The starting design is an antibody Fv modelled against a thioesterase domain-containing protein from Betaproteobacteria. All structures and binding effects here come from computation, not measurement.

Target sequence: MKHLQAELAQPKQDFFGTHIPLMQHLGLQTVSSTEQEVITFLPWQACNANSRADVHGGTLMAILDFTLSAAARAQRPGSGMATIDMNSQFLLPARGDVWFKAQCLYLEGDTAYCEGGGYDEKERLLVKAAATFRVVRGS

Starting design: VH: QVQLVQSGAEVKKPGASVKVSCKAFGYNFTIFAIHWVRQAPGQGLEWVGWISHNGRYTNYAQKFQGRVTMTRDTSISTAYMELSRLRSDDTAVYYCARLIPADPFLDIWGQGTMVTVSS VL: DIQMTQSPSSVSASVGDRVTIACRASESIDNYLNWYQQRPGKAPQLLIYAASTLQSGVPSRFSGSGSGTDFTLTINSLQPEDFATYYCQQSYNLPYTFGGGTKLEIK

Predicted structure:
Amino acid sequence: MKHLQAELAQPKQDFFGTHIPLMQHLGLQTVSSTEQEVITFLPWQACNANSRADVHGGTLMAILDFTLSAAARAQRPGSGMATIDMNSQFLLPARGDVWFKAQCLYLEGDTAYCEGGGYDEKERLLVKAAATFRVVRGS
Amino acid sequence: QVQLVQSGAEVKKPGASVKVSCKAFGYNFTIFAIHWVRQAPGQGLEWVGWISHNGRYTNYAQKFQGRVTMTRDTSISTAYMELSRLRSDDTAVYYCARLIPADPFLDIWGQGTMVTVSS
Amino acid sequence: DIQMTQSPSSVSASVGDRVTIACRASESIDNYLNWYQQRPGKAPQLLIYAASTLQSGVPSRFSGSGSGTDFTLTINSLQPEDFATYYCQQSYNLPYTFGGGTKLEIK
């Protein structure tokens, strides 16, 4: 059955150096990660939509949790991040593809604070979030 | 290496059309918009227009409305700008550039394509 | 359309000097102001975005400041490779518009 395993095997997607099954499931694409900012991209997919065909708020929150935590990880490469809290404000419907940007605004000891948002192709802010993370050892 | 490579220089007569290509390398072309900027000899930079990441939206500077068309072909990672009814004052270097969203800025520029319009 | 006014149009300076270039928008553009460097015969290159954020790989002698309508690019301790033309550009609204440029010349 070696040929069947090879044909069914899919390479794990790399999300800034880490395999994240939920982000792969949601269809997230990574764009860039620097100490100044992290950018990710979510193509619109029906499986991520609500009853009005807008991207579901829960999907947007999941992507923001990852993208904000990646901004914290950019400050401490090799570390993991555990979410302490996150809040979101949903400002406009996400009717298509969404770009996310996050920045780590504060990192002292083992606590990081990040902010970010999701934007449509016309640069309108659709959703914003802020979160705090605990820095954990690279896991 | 991330880069944008444009088609070669063109010499055109007034009234003709020109189509400039801009091929992307080293990044996922399908998630970024492309902007076009021109520069007449000895002059500053002038925005011509843009095309969205998926090609659904375009917007052109008013002076080019009705004369410019921007398209893209994702299968070959290439954007195009076609300028018709050329005039001598369309003589310029035409640049394509990648837009980084959120804090919009043009991070990667093509090498430029000289278009000369002369009788 | 938002008009961008750059001053001076040219400046002569020596290696090691500090140079300041001003850019004024005709209306508030918050921090949606980018700076580009263009060497002769070359495409523009991004230096600074969001008024004050250095693009990756840009030397720390470059800095940007300002918000609203008044913006400044500062080059501390000029190097030979810094002699070029500099453009500000607003990305607040379409159409995007550029300043007229500032040519930085040796001596």

Numbering is sequential along each chain, and binder residues are marked VH or VL.

The antibody sits across several target strands and nearby loops. VH Ile31 rests on the target's Val31 and Phe41, while VH His53 and VH Pro101 meet its Trp99. VH Tyr57 lies against the target's Glu121 and Lys122. In CDR-H3, VH Ala102 touches the target's Lys101 and Tyr119, and VH Asp103 forms a salt bridge with that lysine.

True or false: VH A102F would boost affinity for the target.

Result: False; predicted affinity goes down. The alanine fits against the target's Lys101 and Tyr119, with a backbone hydrogen bond to its Glu123. With phenylalanine, the complex cannot be modelled reliably, so crowding is only a possible explanation.

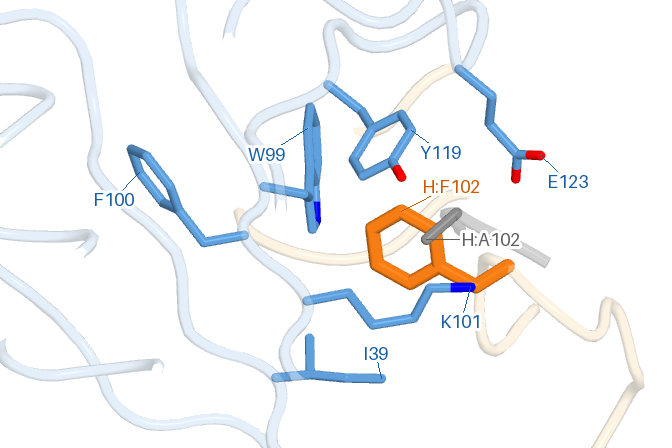
VH A102F, with the old side chain gray, the new one orange, and target residues including Lys101, Tyr119 and Glu123 blue. These views use one predicted model apiece and draw its polar contacts as dashes; the text counts only contacts that most of the models share.

Does VH A102W weaken or strengthen the binder's grip?

Result: It weakens the predicted grip. Tryptophan puts two fused rings where a methyl group met the target's Lys101 and Tyr119. Size is again a plausible cause, though this mutant's placement is uncertain.

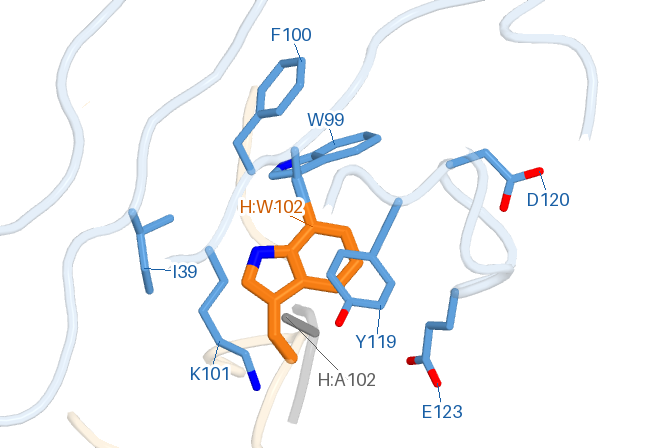
VH A102W with target residues including Trp99, Lys101 and Tyr119.

Does VH P101Y improve complementarity at the interface?

Result: No, predicted binding worsens. Proline lies against the target's Trp99 and restricts the backbone of CDR-H3. Tyrosine may give up that restraint, but there is no dependable pose to show its contacts.

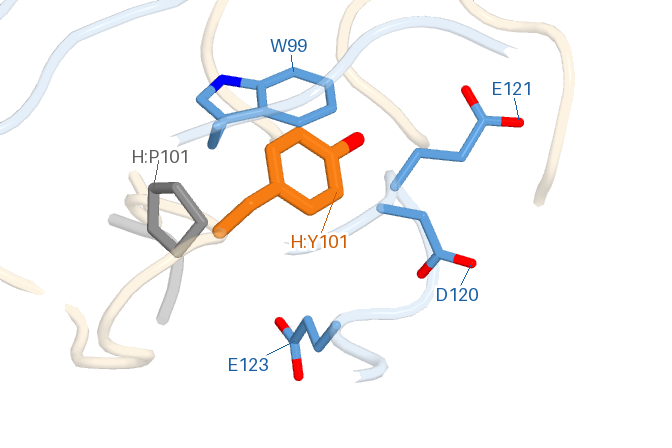
VH P101Y with the target's Trp99, Asp120, Glu121 and Glu123.

True or false: VH Y57K would raise affinity.

Result: False; computed affinity drops. The tyrosine offers a broad ring to the target's Glu121 and Lys122. Lysine could in principle pair with the glutamate, but no trustworthy structure emerges, and losing the ring may be what matters.

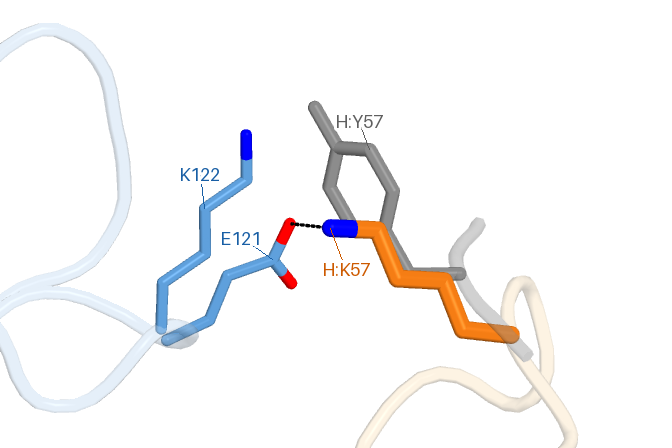
VH Y57K with the target's Glu121 and Lys122.

Would VH P101W loosen or tighten the hold on the target?

Result: It is predicted to loosen it. A larger aromatic side chain also fails to stand in for proline beside the target's Trp99. The binding geometry is too uncertain to say why.

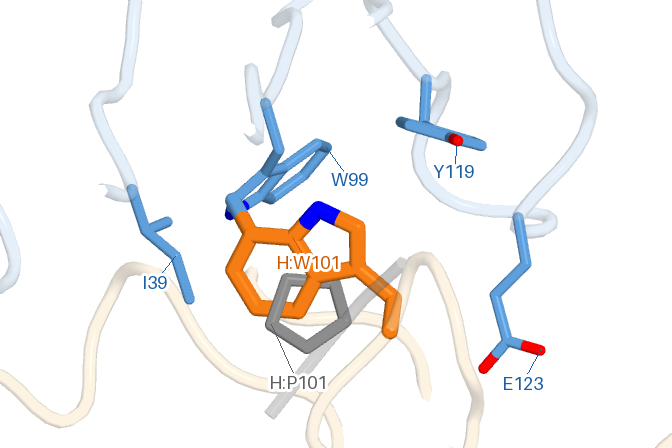
VH P101W with the target's Ile39, Trp99, Tyr119 and Glu123.

Does VH P101A improve the fit?

Result: No, modelled binding worsens, again without a reliable pose. Since small and large replacements both fare worse, proline's own shape or stiffness probably counts next to the target's Trp99. The starting design remains the best design so far.

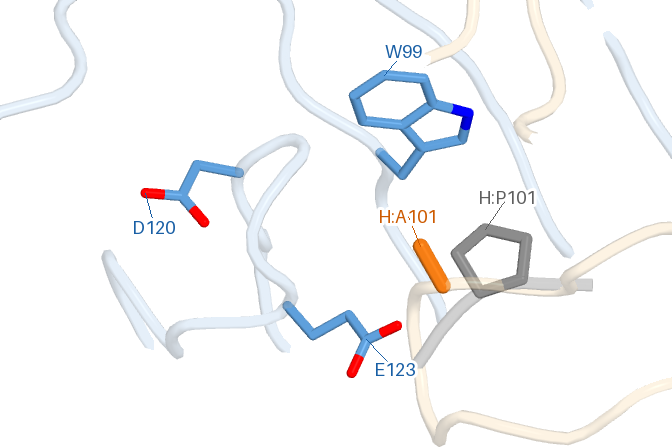
VH P101A with the target's Trp99, Asp120 and Glu123.

True or false: VH F105R would boost affinity.

Result: True, predicted affinity rises sharply. The phenylalanine in CDR-H3 only grazes the target's Glu37, whereas arginine forms a salt bridge with it. Giving that carboxylate a positive partner apparently far outweighs the loss of VH His53's hydrogen bond and packing with the target's Glu121. This mutant becomes the best design so far.

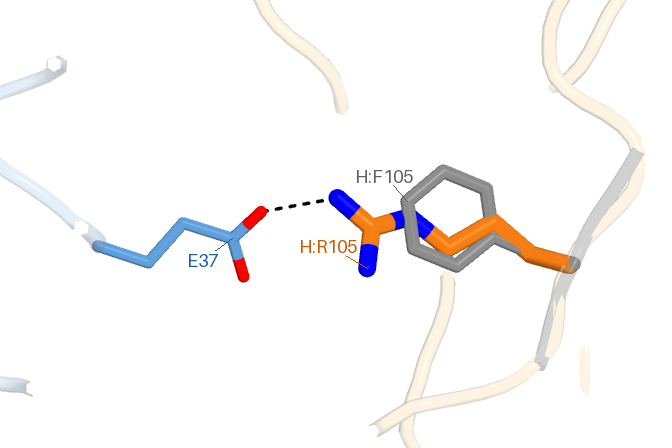
VH F105R with the target's Glu37.

With VH Arg105 in place, does VH Y57E weaken or strengthen the grip?

Result: It weakens the computed grip. Glutamate gains a salt bridge with the target's Lys122, but gives up the tyrosine's packing and brings a negative charge near the target's Glu121. Both charges have now fared worse here, suggesting that this mixed-charge patch prefers a ring.

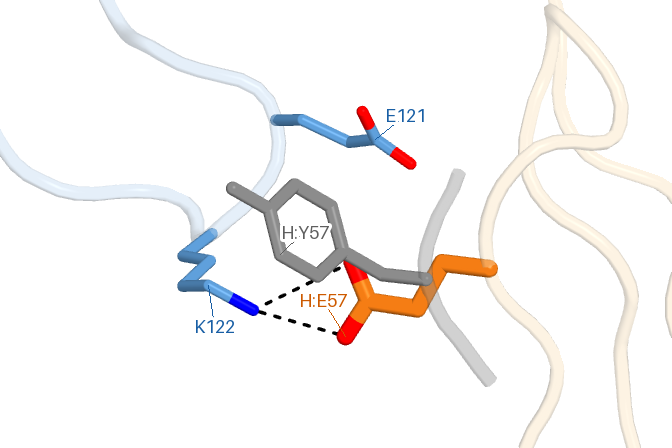
VH Y57E with the target's Glu121 and Lys122.

Does VL Y49R improve complementarity?

Result: No, predicted binding worsens. This framework tyrosine hydrogen-bonds to the target's Glu37, and arginine turns that into a salt bridge. The contacts alone do not explain the decline. Perhaps a second positive charge is poorly tolerated where VH Arg105 already pairs with the same glutamate.

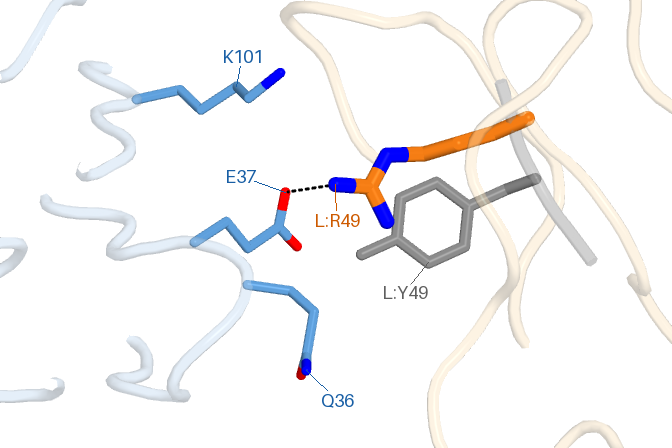
VL Y49R with the target's Gln36, Glu37 and Lys101.

True or false: VH I100M would increase affinity.

Result: True, predicted affinity goes up. Isoleucine scarcely reaches the target's Glu37 and Ile39, while methionine settles against its Val31 and Ile39. The longer, unbranched side chain seems better able to reach this hydrophobic surface. It joins VH F105R in the best design so far.

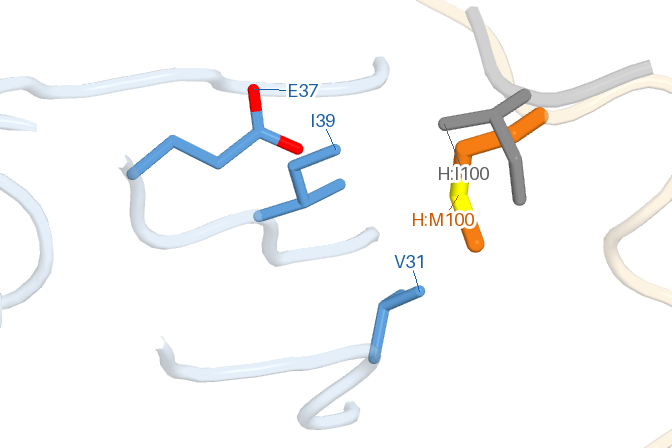
VH I100M with the target's Val31, Glu37 and Ile39.

Would VH L99R loosen or tighten the binder's hold?

Result: It is predicted to tighten it. Leucine only brushes the target's Glu123. Arginine lies along that residue, forms a salt bridge with it and hydrogen-bonds to the backbone of the target's Glu121. These gains appear to outweigh a cost next door, where VH Met100 loses its packing with the target's Val31 and Ile39. The substitution is carried forward with the other two.

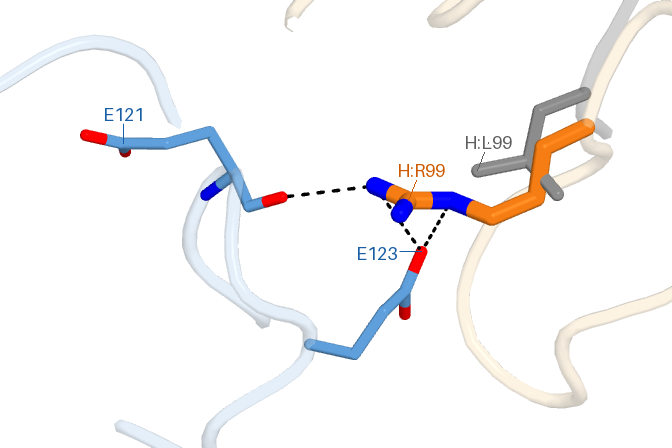
VH L99R with the target's Glu121 and Glu123.

Does VH W50R make a better match with the target?

Result: No, computed binding worsens. The tryptophan in CDR-H2 has little contact with the target's Glu121, and arginine makes a salt bridge to it. VH Ser52 and VH Ile31 also gain packing. However, VH Tyr57 loses its contacts with the target's Glu121 and Lys122, and VH Arg99 loses its hydrogen bond to the target backbone. The new pair probably disrupts more than it adds.

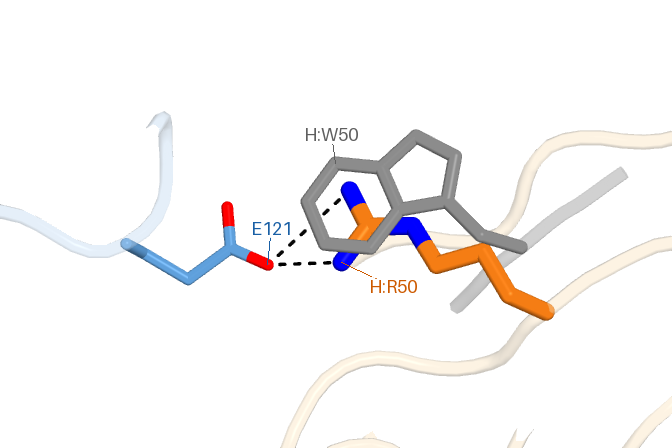
VH W50R with the target's Glu121.

True or false: VH A102F would boost affinity when added to the best design so far.

Result: False; predicted affinity falls steeply. The ring reaches the target's Ile39, Trp99 and Phe100 as well as its Lys101 and Tyr119, and VH His53 gains packing too. But the backbone hydrogen bond to the target's Glu123 disappears. VH Arg99 also loses its hydrogen bond and packing, and VH Tyr57 leaves the target's Lys122. The extra bulk seems to push neighbouring interactions out of place.

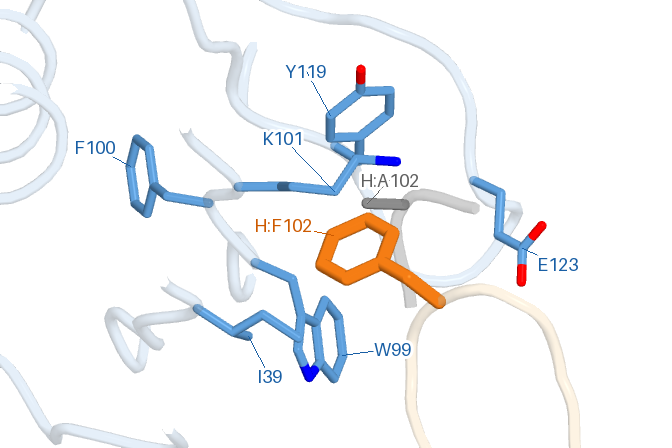
VH A102F with target residues including Ile39, Trp99, Phe100 and Glu123.

Does VH Y57W weaken or strengthen the grip?

Result: Neither, the predicted grip is essentially unchanged. Tryptophan keeps contact with the target's Lys122 but not its Glu121. This fits the idea that an aromatic ring serves here where a charge does not. The tyrosine is retained.

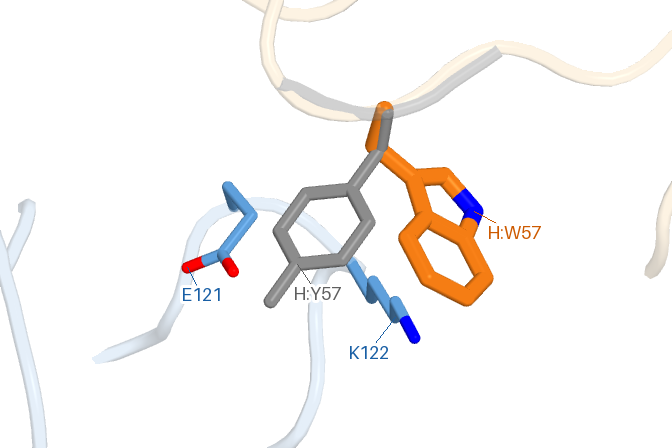
VH Y57W with the target's Glu121 and Lys122.

The best design overall is VH L99R+I100M+F105R. It is predicted to bind far better than the starting design, and its interface is modelled with confidence.

Final design: VH: QVQLVQSGAEVKKPGASVKVSCKAFGYNFTIFAIHWVRQAPGQGLEWVGWISHNGRYTNYAQKFQGRVTMTRDTSISTAYMELSRLRSDDTAVYYCARRMPADPRLDIWGQGTMVTVSS VL: DIQMTQSPSSVSASVGDRVTIACRASESIDNYLNWYQQRPGKAPQLLIYAASTLQSGVPSRFSGSGSGTDFTLTINSLQPEDFATYYCQQSYNLPYTFGGGTKLEIK

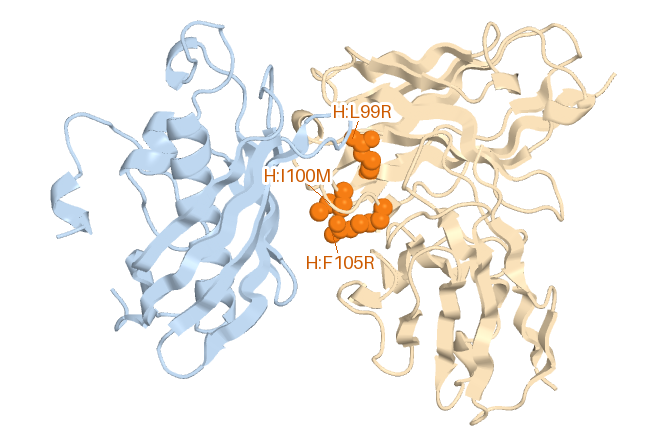
The whole final complex, with the target pale blue, the binder pale orange and the side chains that differ from the start as orange spheres.

What does this target want from a binder?

The predictions favor arginines in CDR-H3 that reach the target's glutamates: above all VH Arg105 for Glu37, and also VH Arg99 for Glu123. Between them, they favor methionine at VH 100, although its packing does not persist in the final model, proline at VH 101 against the target's Trp99, and a small alanine at VH 102. They also favor an aromatic ring at VH 57, and tyrosine over arginine at VL 49.

Other modelled contacts come from positions never varied. VH Ile31 and VH Phe32 cover the target's Val31, VH Asn28 and VH His53 hydrogen-bond to its Gln29 and Asp97 respectively, and VH Asp103 pairs with its Lys101.

The predictions argue against bulk at VH 102, replacing VH Pro101, either charge at VH 57, and arginine at VH 50 or VL 49. A new salt bridge seems to help where it replaces a marginal contact, provided it neither duplicates an existing charge pair nor dislodges important neighbours.